The surface of the target that this binder covers is a patch of neighbouring strands edged by loops. Greasy side chains line its middle, and charged ones, both positive and negative, sit around them. The target is small ribosomal subunit protein uS10 from Cryptophyceae, a component of the ribosome's small subunit. The binder is a nanobody, a single antibody domain that reaches its target mainly through three loops, CDR1, CDR2 and CDR3, held on a framework. Structures and binding outcomes here are all computed, not measured, and may be wrong.

Target sequence: MLGKERSSDEKKKEHIRIILASRKIRSLEKICKDIIYKGKIKNIKVKGPVKVPTKILKITTRKSPCGEGTNTWDMFEIRIHKRILDLFSSKNNAKQITSIKIEPGVDIQVSTIEKKTKKKSSESN

Starting binder sequence: QVQLVESGGGLVQAGGSLRLSCAASGFTIRSSFVAWYRQAPGKEREWVAAIIVRFNVEKYADSVKGRFTISRDNAKNTVYLQMNSLKPEDTAVYYCYVKKKSDYWGQGTQVTVSA

Predicted complex (target, then binder):
Amino acid sequence: MLGKERSSDEKKKEHIRIILASRKIRSLEKICKDIIYKGKIKNIKVKGPVKVPTKILKITTRKSPCGEGTNTWDMFEIRIHKRILDLFSSKNNAKQITSIKIEPGVDIQVSTIEKKTKKKSSESN
Amino acid sequence: QVQLVESGGGLVQAGGSLRLSCAASGFTIRSSFVAWYRQAPGKEREWVAAIIVRFNVEKYADSVKGRFTISRDNAKNTVYLQMNSLKPEDTAVYYCYVKKKSDYWGQGTQVTVSA
């Protein structure tokens, strides 16, 4: 039960992970810089960016399927770059930081990393 | 079950515009490769445009470059094909295509461009 409930425990800091992926390195770096800058303004601890090894995404399909399966072609072969940022802030502050305008072509995934420690009864108040 | 439903076809004069829609169900387009194909009477079905939705990577056939635009609305789980400056040569049945584990096709929507 949340006897001193705030929406999302306003003073409680959570471990929030932001995963950014795109074919455009410049866009990733720009977004990382923006998030880090906004974190500094809000006095939020930000770890990263962590560079994840580049992945090749290759999609093969048919250019003209009439004639049945004779011609396939590599429609897309793109390099996907990934960056990970970790924030240690309240959900509200993290939401404000991640509400920046993300340009098309950048995939952003935000998740909360849960601690494995169960909540103590009576709380160390 | 994967299902694709095209709409927005019709009769239009040369130089006009139409917007085709491909509504998807049974999967999310955000993580999908989606394409438009067309087939004119007596001709082979040919590729028109494609998008990797997640990374907003688009490709167009040379015959439609600069006139057609592929786009999406993830909230509506729908992909669009905006067709501008239409020519009689664009007359065809337009099909939505998704590549997942298998190939999925819609039933098509007729586009007719009159001179």

Residues are numbered sequentially along each chain. In the starting model, the binder's CDR2 lies across the greasy middle: Ile52 and Phe55 both touch target Leu57, while Arg54 pairs with the acidic target Asp107. Framework residues such as Tyr37 and Trp47 cover the neighbouring edge. Each candidate below alters the template, meaning the best design so far.

Say whether Phe33Ser in CDR1 together with Ile52Met in CDR2 helps or hurts the binder's binding to the target.

Prediction: Hurts, and by a wide margin; the template stays as it is. In the template, Phe33 packs against target Ile59, Met75 and Phe76, and Ile52 against Leu57, Ile59 and Phe76. With both changes, the model finds no placement it trusts, so there are no new contacts to read. Losing a large aromatic for small, polar serine probably costs greasy contact, but the pair cannot be separated.

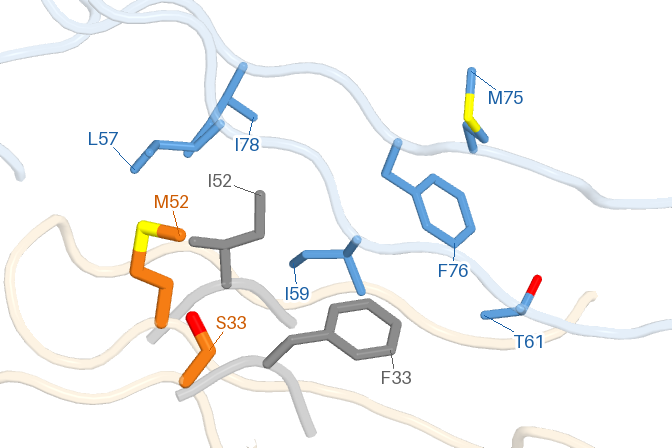
Phe33Ser and Ile52Met, with target residues including Leu57, Ile59 and Phe76; the old side chains are gray, the new ones orange and the target's residues blue. Dashes in these pictures mark polar contacts in a single prediction; a bond that most other predictions lack is treated as absent in the text.

Does Val57Trp in CDR2, made with Asp103Glu in CDR3, disrupt the binder's association with the target?

Prediction: No, association is promoted, and both changes enter the template. Val57 touches target Arg23 and Phe76; Trp57 keeps both and adds Ile78. Asp103 has no steady contact, and Glu103 only grazes Thr60 and Arg62. The binder also shifts, and its Tyr37 now meets target Asp74. Tryptophan's larger greasy surface is a likely contributor, though the shift and the second change blur the credit.

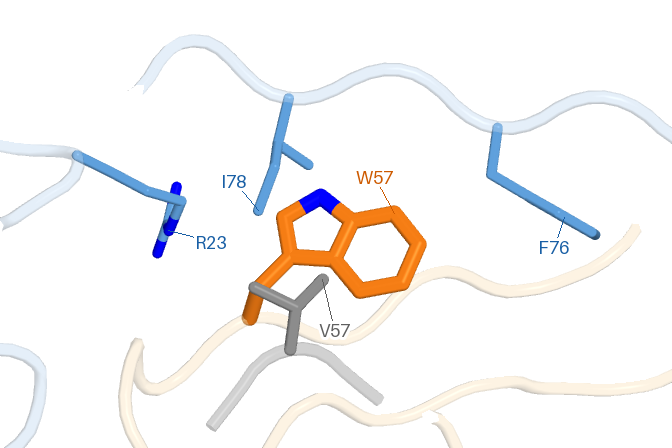
Val57Trp beside target Arg23, Phe76 and Ile78.

In which direction do Phe55Trp and Asn56Asp, neighbours in CDR2, push binding?

Prediction: Upward, and the template takes on both. Trp55 keeps Phe55's packing on target Ala21, Ser22 and Ile80, along with its backbone hydrogen bond to Arg23, and adds contact with Asp107. Asp56 keeps the position's own backbone bond to Arg23 and its contact with Pro104, and gains a salt bridge with Lys24. An acid facing a lysine is a plausible source of gain, as is the bigger aromatic; this candidate cannot say which matters more.

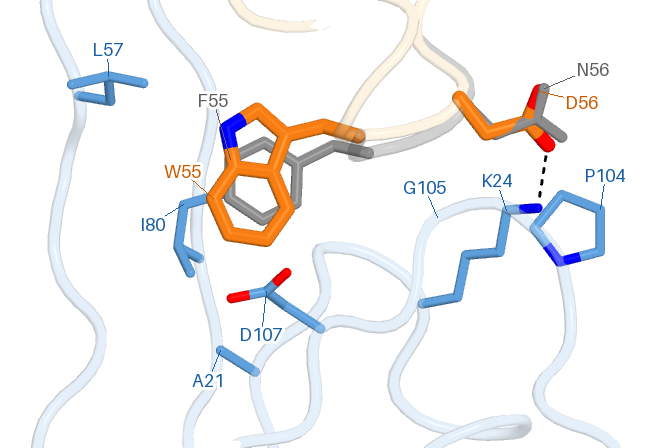
Phe55Trp and Asn56Asp near target residues including Ala21, Lys24, Ile80 and Asp107.

Can the variant with Ile52Leu in CDR2 and Lys99Tyr in CDR3 out-bind the template?

Prediction: No, it falls short, and the template is unchanged. Leu52 still packs on target Ile78, just as Ile52 does. Lys99, however, makes a hydrogen bond to the backbone of target Thr60, and Tyr99 has no steady contact at all. Tyr37's packing on Asp74 goes too. The lost polar contact may explain the drop, but the leucine is not cleared of blame.

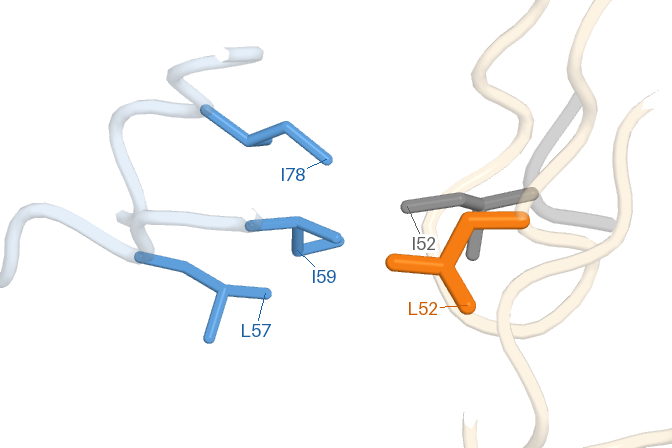
Ile52Leu with target Leu57, Ile59 and Ile78.

Say whether Trp57Tyr in CDR2 helps or hurts the binder's binding to the target.

Prediction: Hurts; Trp57 remains in the template. Tyr57 still packs on target Arg23 and Ile78 but lets go of Phe76. Elsewhere, Tyr37 loses its contacts with Asp74, while Trp55 picks up Arg23. This change stands alone, so the loss belongs to it: tyrosine is aromatic too, but smaller and more polar, and probably covers less of the greasy surface.

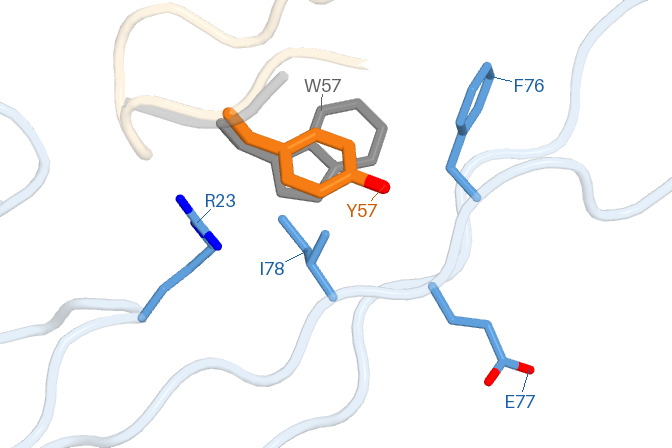
Trp57Tyr with target residues including Arg23, Phe76 and Ile78.

Do Trp55Ala and Lys59Arg, both in CDR2, disrupt the binder's association with the target?

Prediction: Yes, association is heavily disrupted, and neither change is kept. Trp55 packs on target Ala21, Ser22, Ile80 and Asp107, while Lys59 merely brushes Phe76. The altered binder has no trustworthy placement, so its contacts cannot be compared. Shrinking a tryptophan to alanine strips away a large packing surface and is the likelier cause, though the arginine came along with it.

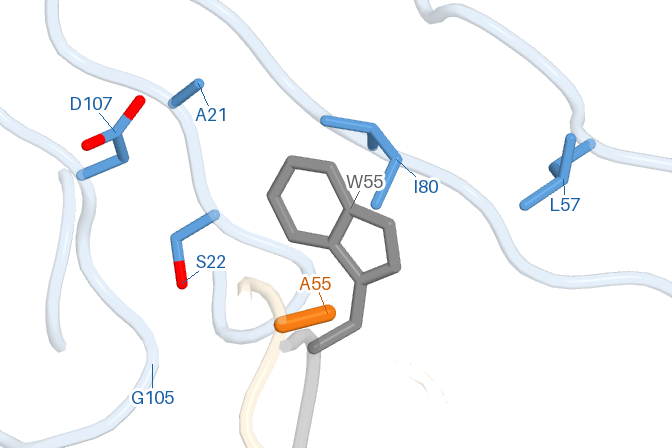
Trp55Ala with target residues including Ala21, Ser22, Ile80 and Asp107.

In which direction do Arg54Asn and Asp56Asn in CDR2 push binding?

Prediction: Downward, so the template keeps its charged pair. Arg54 forms a salt bridge with target Asp107; Asn54 only grazes Gly105. Asp56 forms one with target Lys24; Asn56 loses that, yet keeps its backbone bond to Arg23 and its packing on Pro104. Asparagine carries no charge, so both salt bridges vanish together, which probably accounts for the drop without showing which one counts more.

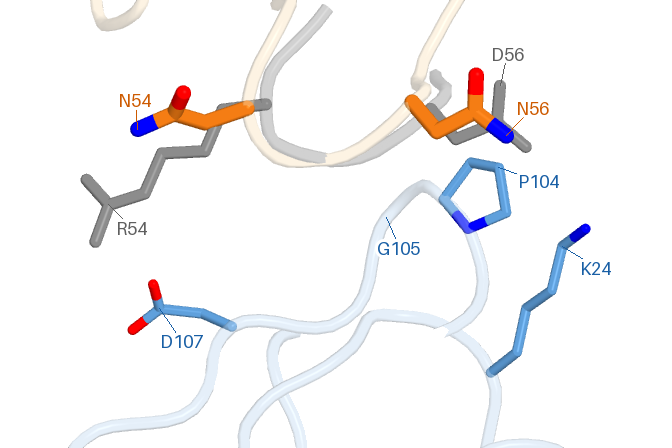
Arg54Asn and Asp56Asn near target Lys24, Pro104, Gly105 and Asp107.

Can the Arg54Lys variant, again in CDR2, out-bind the template?

Prediction: No, it roughly ties, and Arg54 stays. The arginine's salt bridge with target Asp107 gives way to simple packing on the same residue. Lysine is also positively charged, so it may still suit an acidic neighbour even though the model shows no formal salt bridge.

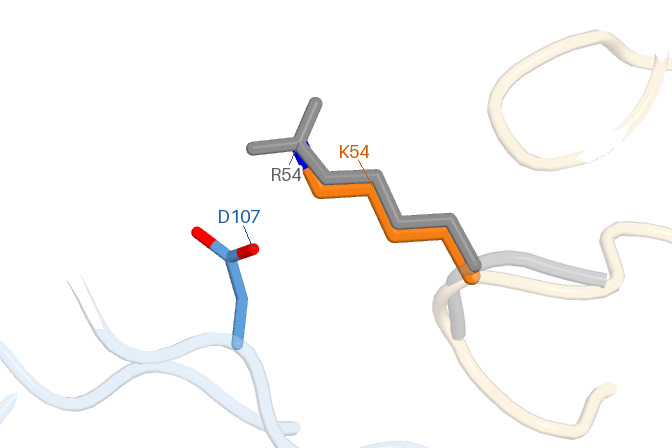
Arg54Lys facing target Asp107.

Say whether Phe33Arg in CDR1 plus Lys99Gln in CDR3 helps or hurts the binder's binding to the target.

Prediction: Hurts, and the template is left alone. Phe33 packs on target Ile59, Thr61 and Phe76; Arg33 keeps only Ile59 and adds a hydrogen bond to the backbone of Thr60. Lys99 gives up its own bond to that backbone, since Gln99 makes no steady contact. Tyr37 also loses Asp74. A charged side chain is probably a poor substitute for an aromatic beside greasy residues, but the two changes share the result.

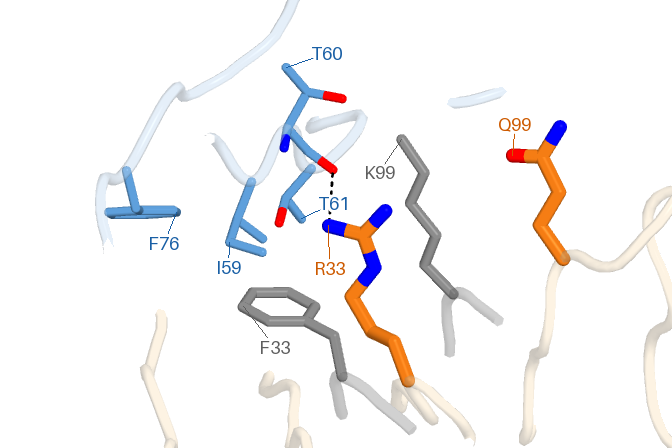
Phe33Arg and Lys99Gln with target Ile59, Thr60, Thr61 and Phe76.

Do Trp55Phe and Trp57Val, both in CDR2, disrupt the binder's association with the target?

Prediction: Yes, association is disrupted, and both tryptophans stay. Phe55 still packs on target Ala21, Ser22 and Ile80 and reaches Leu57, but it loses Asp107 and the backbone bond to Arg23. Val57 touches the same three residues as Trp57: Arg23, Phe76 and Ile78. The binder shifts as well, and Tyr37 drops Asp74. Two smaller side chains probably bury less surface, although the contacts do not divide the blame.

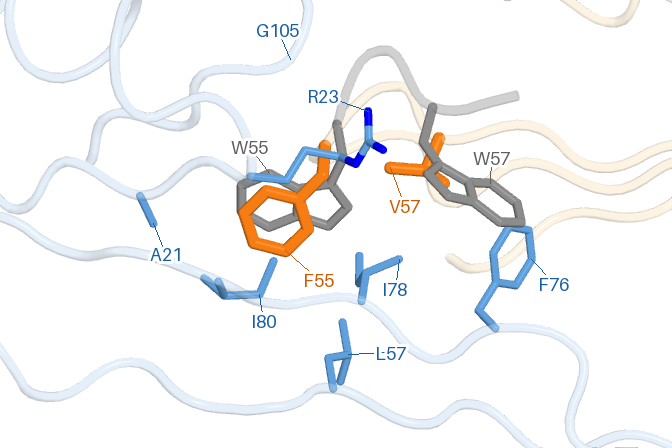
Trp55Phe and Trp57Val near target residues including Ala21, Arg23, Phe76 and Ile80.

In which direction does Ile52Tyr in CDR2 push binding?

Prediction: Upward, and Tyr52 joins the template. Ile52 packs on target Ile78 alone; Tyr52 holds that contact and adds Ile59, while neighbouring Trp55 also comes to touch Ile78. With a single change, the gain can be assigned to it. A larger aromatic side chain probably covers more of this greasy strand surface.

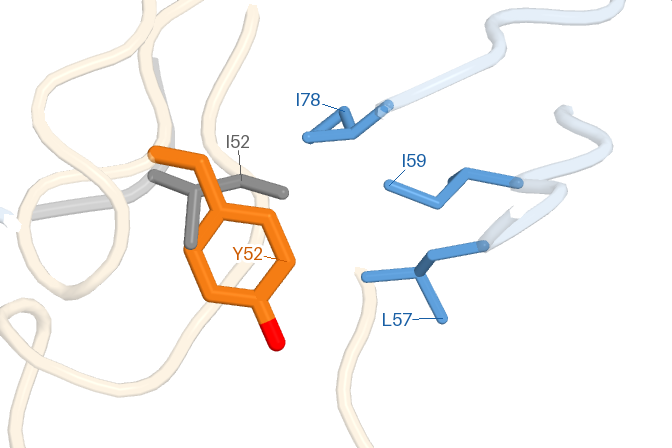
Ile52Tyr with target Leu57, Ile59 and Ile78.

Can the Val53Ile variant, next door in CDR2, out-bind the template?

Prediction: No, it about ties, and Val53 is retained. Neither side chain has a steady contact with the target. One greasy residue replaces another of similar size away from the interface, so little difference is expected.

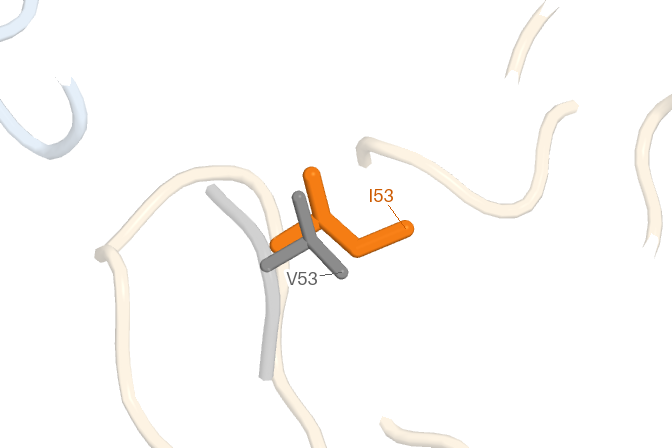
Val53Ile, with no target residue close enough to be drawn.

Say whether Tyr52Met in CDR2 helps or hurts the binder's binding to the target.

Prediction: Hurts; the template holds on to Tyr52. Met52 still packs on target Ile78 but loses Ile59. Methionine is greasy but not aromatic, and probably covers this patch less fully. Here the change stands alone, so the drop is its own.

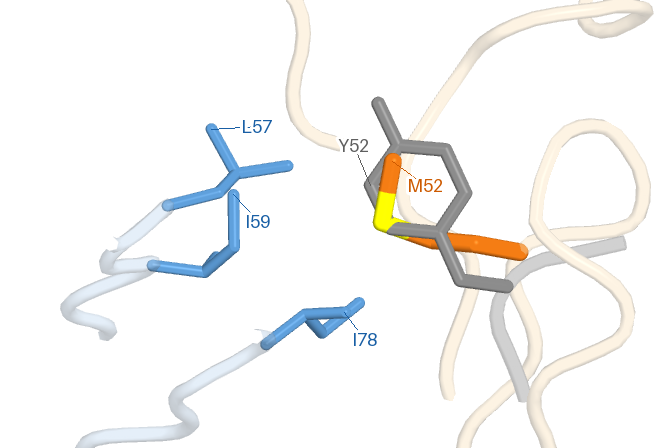
Tyr52Met with target Leu57, Ile59 and Ile78.

Does Val34Ile in CDR1 disrupt the binder's association with the target?

Prediction: No, association is essentially unaffected, and the template does not change. Neither valine nor isoleucine touches the target steadily here. The side chains are also much alike, which fits the flat result.

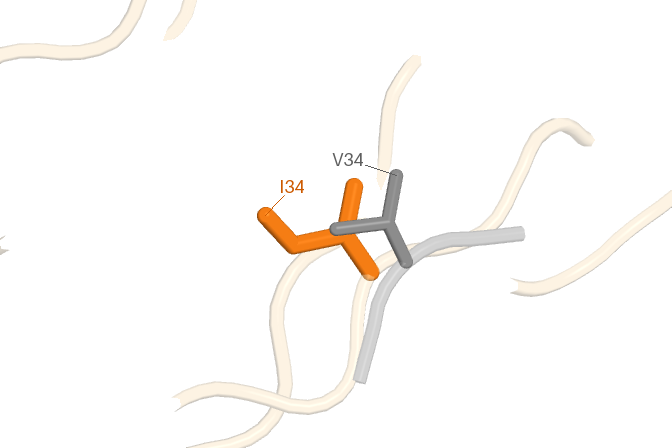
Val34Ile, with no target residue close enough to be drawn.

In which direction does Glu103Gln in CDR3 push binding?

Prediction: Nowhere much; it stays put, and Glu103 is kept. In the current template, Glu103 makes a hydrogen bond to the backbone of target Arg62, and Gln103 makes the same one. The two are close in size, and the negative charge appears to add little here.

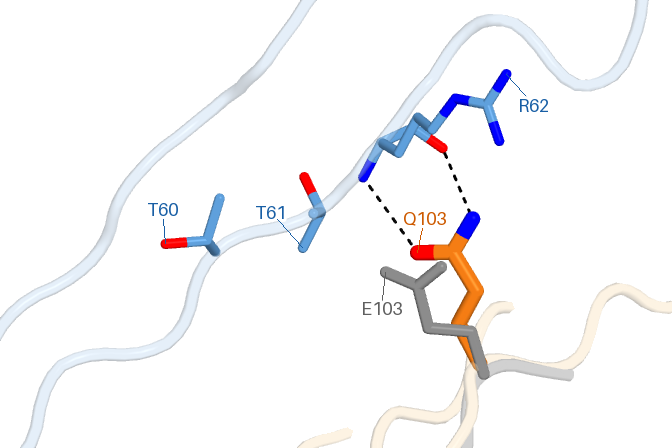
Glu103Gln with target Thr60, Thr61 and Arg62.

Can the variant with Arg30Ser in CDR1 and Tyr97Leu in CDR3 out-bind the template?

Prediction: No, it comes out about level, and the template stands. Arg30 has no steady contact in this template, and neither does Ser30. Tyr97 and Leu97 both pack on target Thr61. Glu103 gains a contact with Thr61 while Phe33 loses one. The position 97 contact seems not to need an aromatic, though two changes could hide opposing effects.

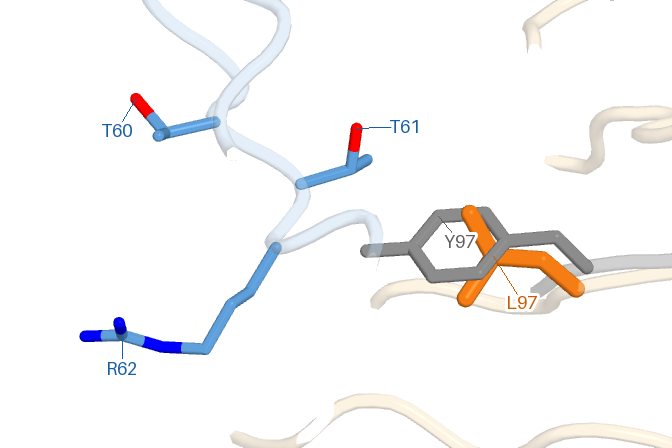
Tyr97Leu with target Thr60, Thr61 and Arg62.

The best design overall is therefore the template after Ile52Tyr, carrying Tyr52, Trp55, Asp56, Trp57 and Glu103. It is predicted to bind far better than the starting design, with moderate confidence in the modelled interface.

Final binder sequence: QVQLVESGGGLVQAGGSLRLSCAASGFTIRSSFVAWYRQAPGKEREWVAAIYVRWDWEKYADSVKGRFTISRDNAKNTVYLQMNSLKPEDTAVYYCYVKKKSEYWGQGTQVTVSA

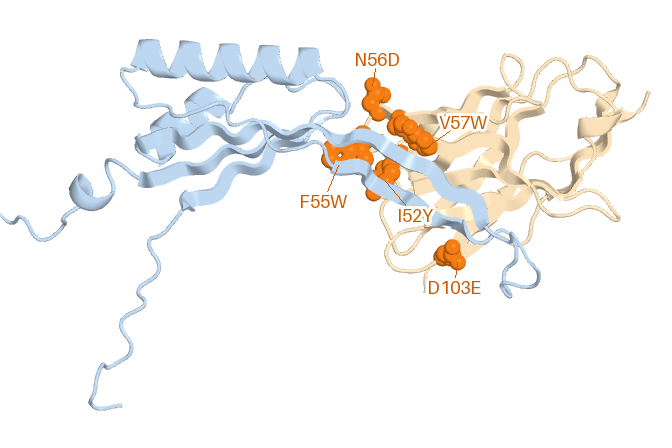
The whole final complex, with the target pale blue, the binder pale orange and the side chains that differ from the start shown as orange spheres.

What does this target want from a binder? The predictions favor a CDR2 rich in large aromatics. Tyr52 beats isoleucine and methionine at its position, covering target Ile59 and Ile78. Trp57 beats tyrosine over Arg23, Phe76 and Ile78. Trp55 spans Ala21 to Asp107, and both smaller replacements did worse, though always with a second change alongside. Phe33 also looks worth keeping greasy and aromatic, with the same caution.

Around that core, charge should match charge. A positive residue at 54 suits target Asp107, lysine serving about as well as arginine, and an acid at 56 suits target Lys24. Removing both charges together weakens predicted binding. Lys99, which reaches the backbone of Thr60, is probably best left alone, while position 103 accepts glutamate or glutamine. Positions 34 and 53, away from the target, offer little to gain from similar greasy swaps. What to avoid is shrinking the CDR2 aromatics, placing polar or charged residues at 33, or neutralising the charges at 54 and 56.